Engineer: The site on Darcynin combines a helix bearing leucines and an exposed glycine with a strand carrying an arginine. How does one small protein cover greasy surface while also satisfying charges and backbone hydrogen bonds?

The target sequence: MSVTHTRLHFFILLRALPAWLQLSREQRNTIATTALGKALSLSTAQQPLSLRHFDAEAFSGVCSDIVLCEAGDMLQWHCVMEILRDSPLFSAPYFELVHIIPALEEGFRQFEALQTA

The starting minibinder, 84 residues long: DAEFLLVEEEDEDGNSYWSGAYDLEEGKFYGGSEEAILAFIRYLREKGMDEEAEKAFDALLEEAAPNYESEEEAEAALEELLNQ

Here is the predicted structure of the unmutated complex.
């Protein structure tokens, strides 16, 4: 991993609301795909953006879903959240935002790399 | 309904993630590696979505063409990759 290309990770902890649970699978897929697709449209060759989804309902009493966003910088992350906040996921709303946990993947390894430069 | 399709990739451990999106209305990719976009086009062809597959191929070709001496060479190379 290049020292000049540090990737930020944001764990977005979500709780599905009753309105979401009442939707058909087709409606849920369309709403989620549109919202996530708009966010992913921020991705560029110079600043790749990626998303992953985890089901947490069977494991957590705190959240039903986790979305992991890997972004290139804080501005890109801010734009992702603006898009998501405006989407039906939060405006309807269909999900409650429980937490956002920012992190660096293997941050200690990056620290050590800077020490040897 | 202006919709997206999500471009799926795998990391080194085989875990899936979304690295990009294809805007069905614009016929344009955002993000995604060339390999992931090729896999996406193969998927569309397998599903019989030939018009969508052709648009997706043209979008990939437009982005890839500068890396080749001609558009015809780029097209042939991408078609060869798709048939692997």
């Amino acid at each position: 991993m290049s020292v000049t290309h540090t990737r930020l990770h944001f764990f977005i902890l979500l709780r599905a609301l009753p309105a979401w649970l009442q939707l058909s699978r087709e409606q849920r897929n369309t709403i989620a795909t549109t919202a996530l697709g708009k966010a992913l449209s921020l991705s560029t060759a110079q600043q790749p953006l990626s998303l992953r989804h985890f089901d947490a309902e069977a494991f957590s009493g705190v959240c039903s879903d986790i979305v992991l966003c890997e972004a290139g910088d804080m501005l890109q992350w801010h734009c992702v959240m603006e898009i998501l906040r405006d989407s039906p996921l939060f405006s309807a709303p269909y999900f409650e935002l429980v937490h956002i946990i920012p992190a660096l993947e293997e941050g200690f390894r990056q620290f050590e790399a800077l020490q040897t430069a | 309904d202006a919709e997206f399709l999500l471009v799926e990739e795998e990391d080194e451990d085989g875990n899936s993630y979304w690295s990009g999106a294809y805007d069905l209305e614009e016929g344009k990719f955002y993000g995604g590696s060339e390999e992931a976009i090729l896999a996406f086009i193969r998927y569309l062809r397998e599903k019989g979505m030939d018009e969508e597959a052709e648009k997706a191929f043209d979008a990939l070709l437009e982005e890839a063409a500068p890396n080749y001496e001609s558009e015809e060479e780029a097209e042939a190379a991408l078609e060869e990759l798709l048939n692997q």

Analyst: All structures and binding outcomes here are computed predictions, not laboratory measurements. At the start, the binder's first strand sets F4 against target G37 and K38, and L6 against target T33 and L36. On its second strand, N15 meets target R52, Y17 meets target S50 and R52, W18 lies against target L36, L51 and H53, and A21 covers target G37. On its third, Y30 rests on target S41.

Engineer: Say whether the binder substitutions F4A and W18L raise binding.

Analyst: They don't; predicted binding falls sharply. Besides its side-chain packing, binder W18 makes a backbone hydrogen bond with target L51. With both aromatics shrunk, no reliable complex emerges. Lost hydrophobic coverage is a likely cause, though the two effects can't be separated.

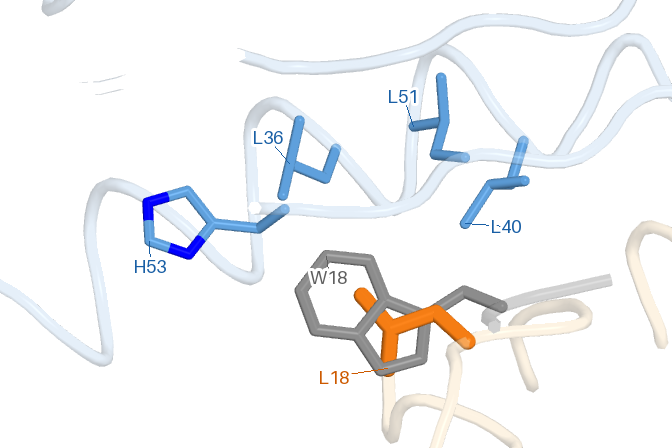
W18L overlaid on the earlier pose, with the old side chain gray, the new one orange, and target L36, L40, L51 and H53 blue. In every panel, a dashed line is a polar contact in that particular model; the discussion ignores those that don't recur across predictions.

Engineer: True or false: V7I, Y30S and K55A together strengthen binding.

Analyst: True, predicted binding improves, and this becomes the best design so far. Binder S30 still contacts target S41, with much less bulk than tyrosine. Binder positions 7, in the first strand, and 55, in the second helix, make no lasting target contact before or after. Any of the three could contribute.

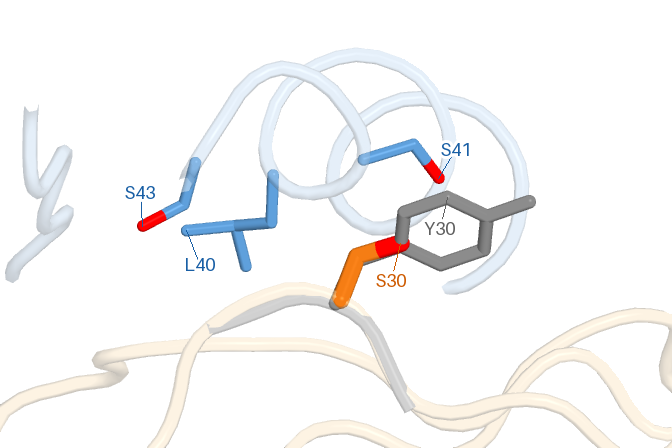
Y30S beside target L40, S41 and S43.

Engineer: Does F4E with W18S make the binder stick better?

Analyst: No, it makes modelled binding far worse. The rings covering target G37, K38, L36, L51 and H53 give way to an acid and a small hydroxyl, and the binder has no dependable placement. Neither side chain offers much to a leucine-rich patch.

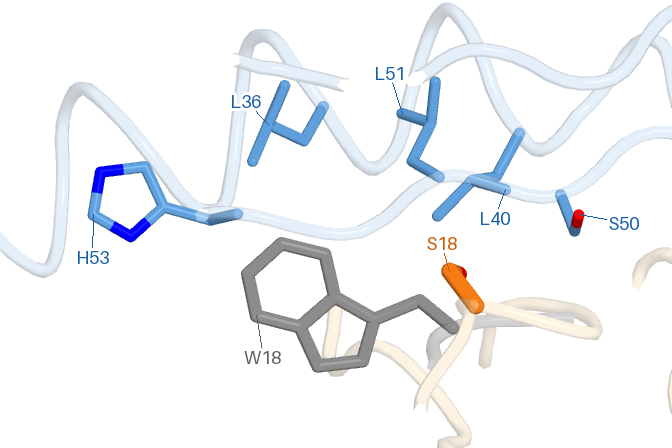
W18S overlaid on the earlier pose, near target L36, L40, L51 and H53.

Engineer: Sort F4Y with G20A: stronger binder, weaker binder, or no change.

Analyst: A much weaker binder, by prediction. Binder F4 lies on target G37 and K38, and binder G20 grazes target L40. The variant adds only a hydroxyl and a methyl, yet finds no convincing fit. Crowding is possible, but there are no new contacts to confirm it.

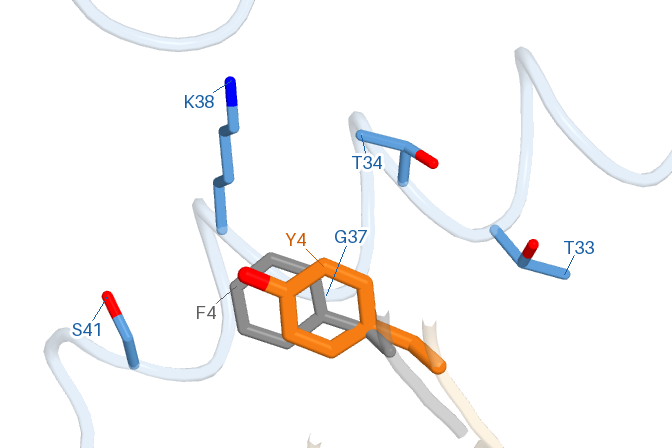
F4Y beside target T34, G37 and K38.

Engineer: Summarise the binding consequence of E3A, L6M and A21I.

Analyst: Reduced binding is predicted. Binder A3 loses the loop's faint contact with target T34 and K38. Binder M6 adds target G37 and L40 to its contacts, and I21 adds target L40 and S41. Binder W18 also reaches target L40, and S19 gains a backbone hydrogen bond to target S43. More contact evidently need not mean a better fit.

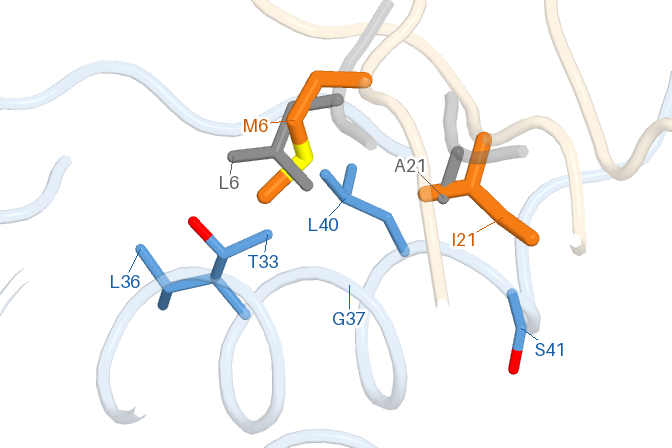
L6M and A21I against target T33, L36, G37, L40 and S41.

Engineer: Say whether F4L with S19Q raises binding.

Analyst: It doesn't; it greatly lowers computed binding, leaving no trustworthy pose. Leucine lacks the flat face that binder F4 presents to target G37. Glutamine adds length where binder S19 skims target L40, S43, L49 and S50. Either could disturb the fit.

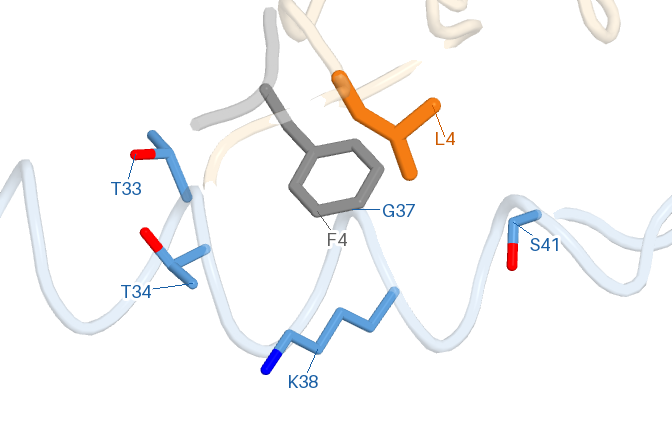
F4L beside target T34, G37 and K38.

Engineer: True or false: E3S with D11H strengthens binding.

Analyst: False; predicted binding gets weaker. Binder S3 still brushes target T34 but no longer K38, while binder H11, like the aspartate, only grazes target R52. Removing acids near these basic residues may cost attraction, despite a new backbone hydrogen bond from binder S19 to target S43.

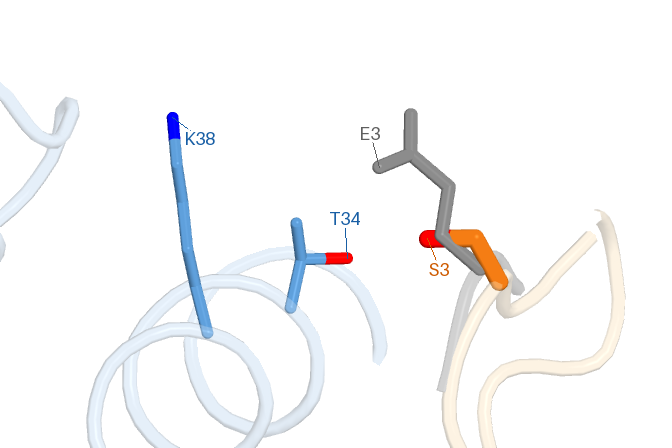
E3S near target T34 and K38.

Engineer: Do S30Y, F40A and A56V make the binder stick better?

Analyst: No, they make predicted binding worse. The restored tyrosine contacts target S41, as serine does. Binder positions 40 and 56 sit in helices, without stable target contact in either form. The result fits a preference for serine at binder position 30, but F40A might also loosen the binder's own packing.

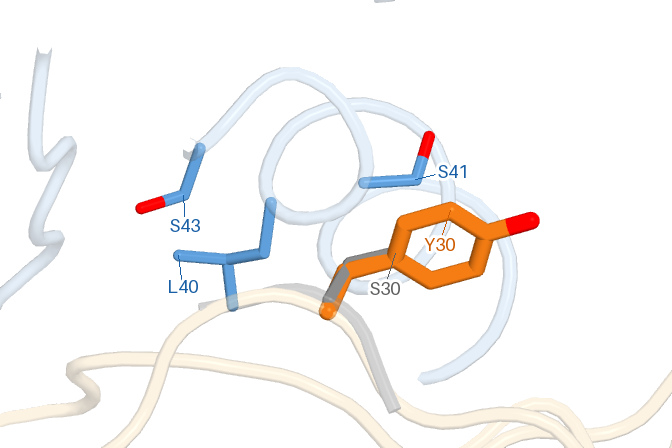
S30Y beside target L40, S41 and S43.

Engineer: Which bin takes E3D with A21I: stronger, weaker, or unchanged?

Analyst: Weaker, as modelled. Binder D3 loses touch with target T34 and K38, and I21 extends from target G37 to L40 and S41. Binder W18 gains target L40 and S19 hydrogen-bonds to target S43, but binder L6 leaves target L36. Both rounds with isoleucine here fare worse, hinting that its bulk shifts the sheet, although both also alter binder E3.

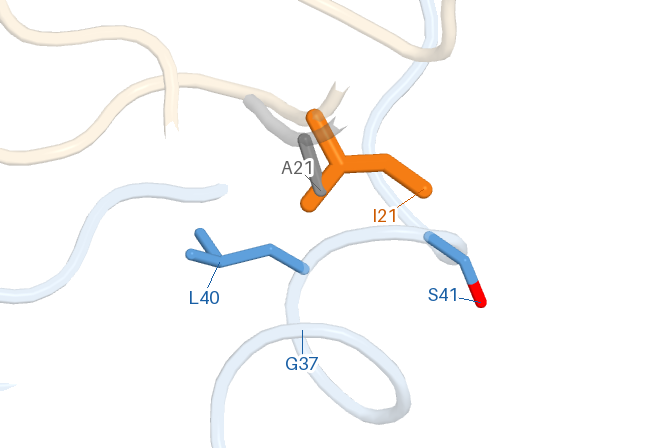
A21I against target G37, L40 and S41.

Engineer: Summarise what F4N with S16Q does to binding.

Analyst: Greatly reduced binding is predicted. Binder N4 keeps target G37 but loses K38, while binder position 16, on the second strand, only brushes target R52 either way. A small polar amide probably replaces the ring poorly.

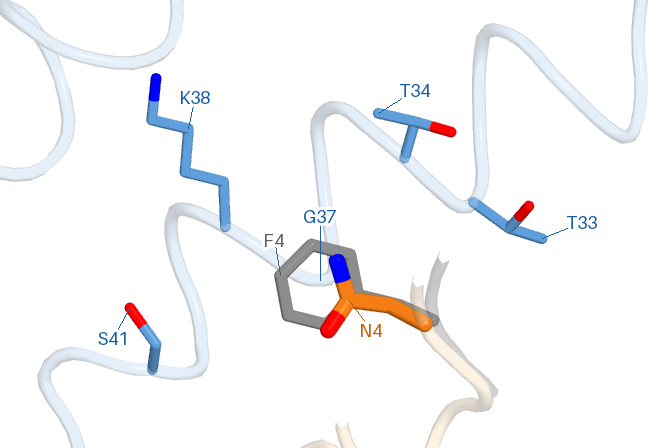
F4N beside target T34, G37 and K38.

Engineer: Say whether F40M with Y43W raises binding.

Analyst: It does, by prediction, so both join the best design so far. These positions in the binder's first helix have no persistent target contact before or after, so the effect is presumably indirect. In this design, binder D11 forms a salt bridge with target R52, binder S30 hydrogen-bonds to the backbone of target S41, and binder A21 reaches target L40.

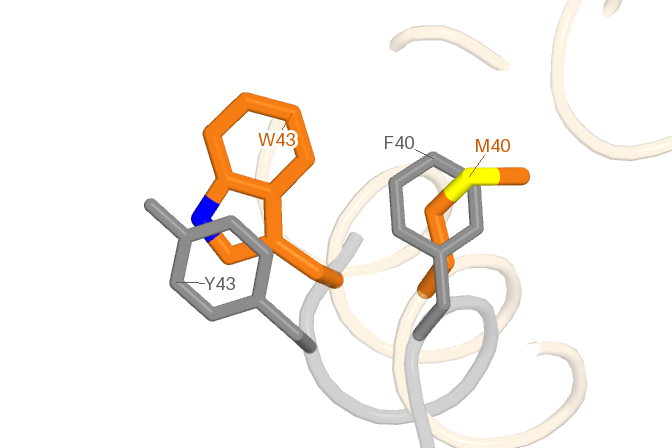
F40M and Y43W, with no target residue near enough to be drawn.

Engineer: True or false: F4L with S19Y strengthens binding.

Analyst: False; computed binding gets much weaker, and the binder's placement becomes uncertain. The ring over target G37 and K38 is gone, and a bulky one replaces the serine skimming target L40, S43, L49 and S50. Both F4L rounds so far also enlarge binder position 19, so the causes stay entangled.

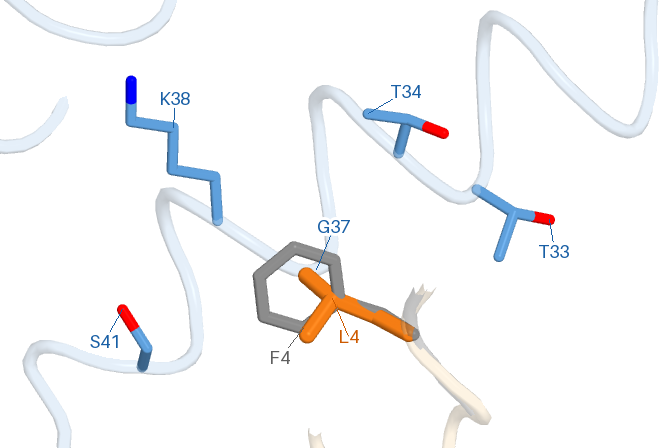
F4L near target G37, K38 and S41.

Engineer: Does Y17D with S30T make the binder stick better?

Analyst: No, predicted binding is far worse, with no credible complex. Binder Y17 lies on target S50 and R52, and aspartate's charge may not compensate for that broad surface. Threonine keeps a hydroxyl, but its methyl could upset binder S30's hydrogen bond to target S41.

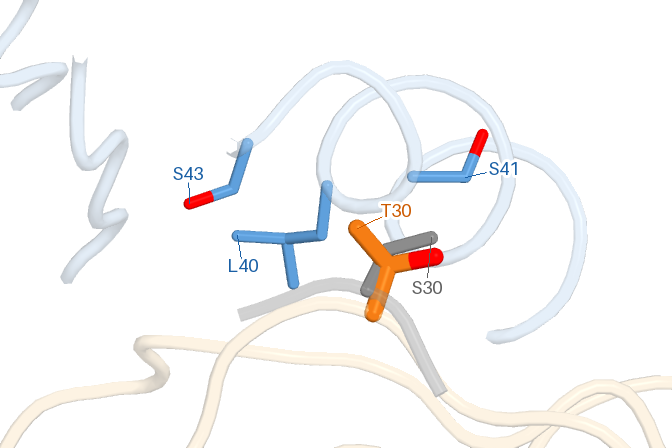
S30T beside target L40, S41 and S43.

Engineer: Sort F4Y with L6R: stronger, weaker, or no change.

Analyst: Weaker, in the model. Binder Y4 retains target G37 and K38, so tyrosine can fit there. Binder R6 keeps target T33 and L36, adds L40 and hydrogen-bonds to T33, while binder G31 gains a backbone hydrogen bond with target S43. Placing a charge among leucines may cost more than these bonds return.

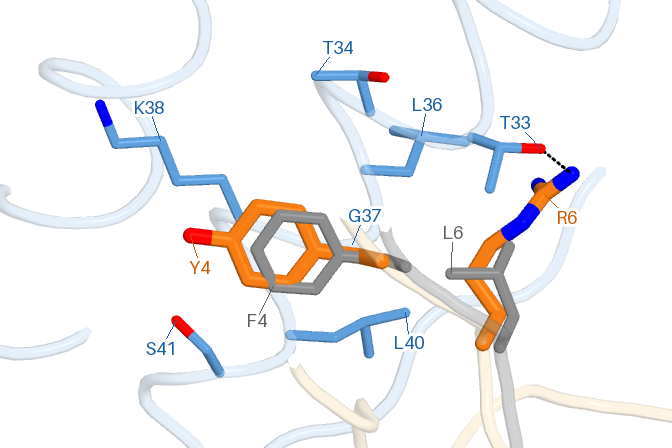
F4Y and L6R against target T33, L36, G37, K38 and L40.

Engineer: Summarise the binding consequence of D11S, G20A and S30F.

Analyst: Sharply reduced binding is expected, and no reliable pose remains. Serine cannot keep the salt bridge to target R52, phenylalanine has no hydroxyl for the backbone of target S41, and alanine adds bulk beside target L40. Each is a plausible cause.

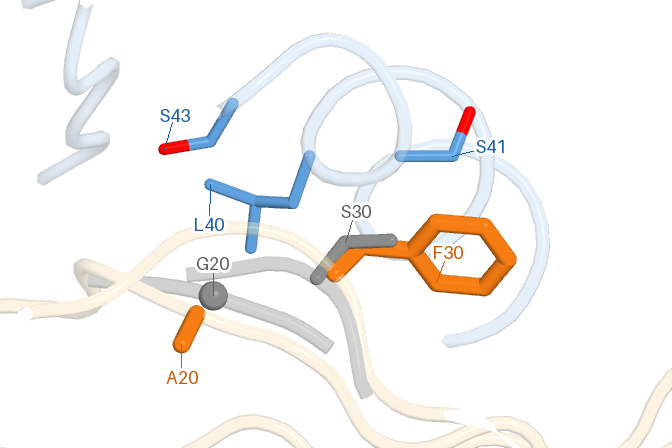
S30F and G20A near target L40, S41 and S43.

Engineer: Say whether A21V with G31L raises binding.

Analyst: It doesn't; predicted binding drops steeply. Binder V21 adds target S41 to G37 and L40. In a binder loop, L31 meets target S43, T44 and A45, where glycine only grazes S43, and binder F4 gains target T34. But binder D11's salt bridge and S30's hydrogen bond both disappear, suggesting that the bulk displaces the binder.

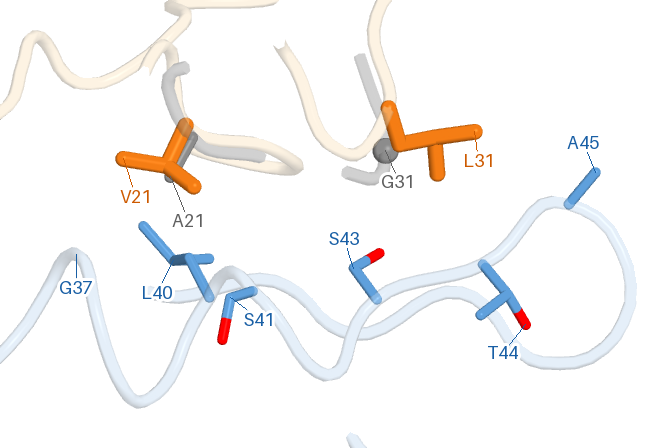
A21V and G31L against target G37, L40, S41, S43, T44 and A45.

Engineer: True or false: F4Q, D11E and S19R strengthen binding.

Analyst: False; modelled binding is much weaker, without a convincing fit. Glutamine removes the ring over target G37 and K38, and arginine may crowd target L40, S43, L49 and S50. Glutamate preserves the charge facing target R52, but its own effect is hidden.

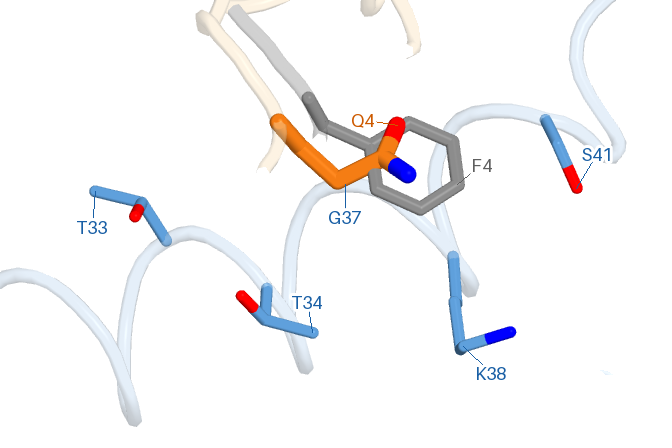
F4Q beside target T34, G37 and K38.

Engineer: Does D11E with F29L make the binder stick better?

Analyst: Yes, predicted binding improves, making this the best design so far. Binder E11 keeps the salt bridge with target R52, perhaps with easier geometry given its extra methylene. Binder position 29, on the third strand, has no lasting target contact with either side chain, though leucine could help indirectly.

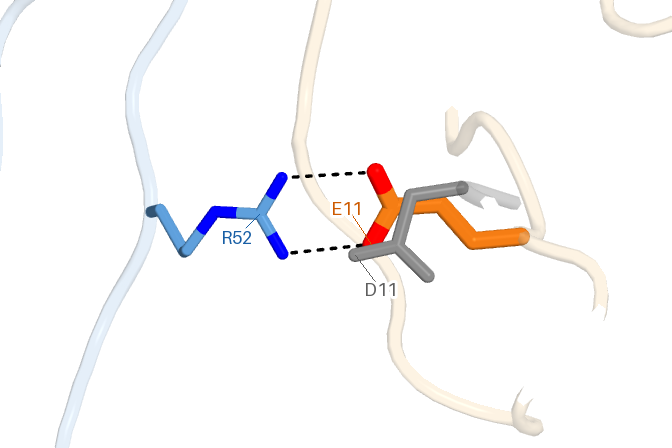
D11E facing target R52.

Engineer: Sort F4L with S30D: stronger, weaker, or unchanged.

Analyst: Far weaker, by prediction, with no dependable placement. Leucine again removes the ring from target G37 and K38. Unlike serine, a charged aspartate cannot donate a hydrogen bond, which may break the link to the backbone of target S41.

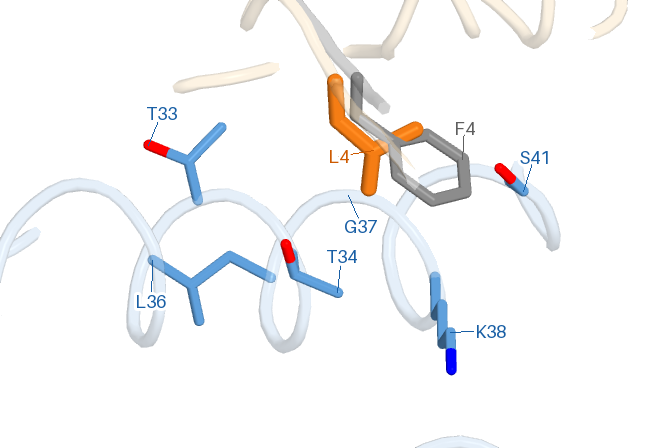
F4L overlaid on the earlier pose, near target L36, G37 and K38.

Engineer: Which design is best overall?

Analyst: The one carrying V7I, D11E, F29L, Y30S, F40M, Y43W and K55A. Its predicted binding is far better than the starting design's, and its interface is confidently modelled.

Its sequence: DAEFLLIEEEEEDGNSYWSGAYDLEEGKLSGGSEEAILAMIRWLREKGMDEEAEAAFDALLEEAAPNYESEEEAEAALEELLNQ

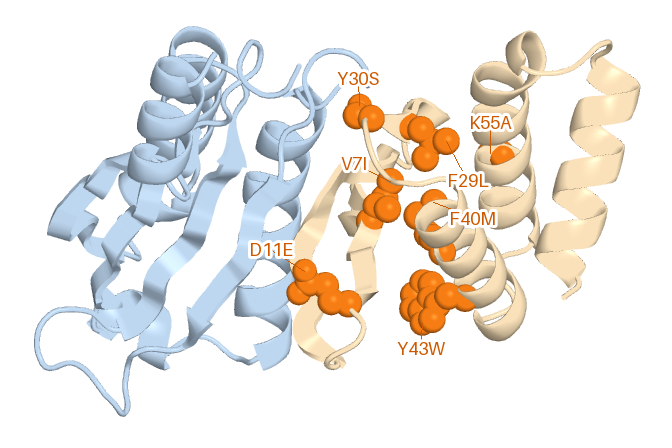
The whole final complex, with the target pale blue, the binder pale orange, and side chains that differ from the start as orange spheres.

Engineer: What does this target want from a binder?

Analyst: The predictions favor a hydrophobic centre: binder F4 over target G37 and K38, binder L6 on target T33 and L36, and binder W18 against target L36, L40, L51 and H53. Backbone hydrogen bonds link binder S16, W18 and S19 to target R52, L51 and S43, respectively.

Around that centre, they favor an acid at binder position 11 and an aromatic at 17 for target R52, serine at binder position 30 for target S41, and small residues at binder positions 19, 20, 21 and 31. Positions away from the interface can help too.

They disfavor replacing binder F4, Y17 or W18, putting charge among the target's leucines, and adding bulk merely to gain contacts. Since every round combines substitutions, these preferences for single positions remain inferences.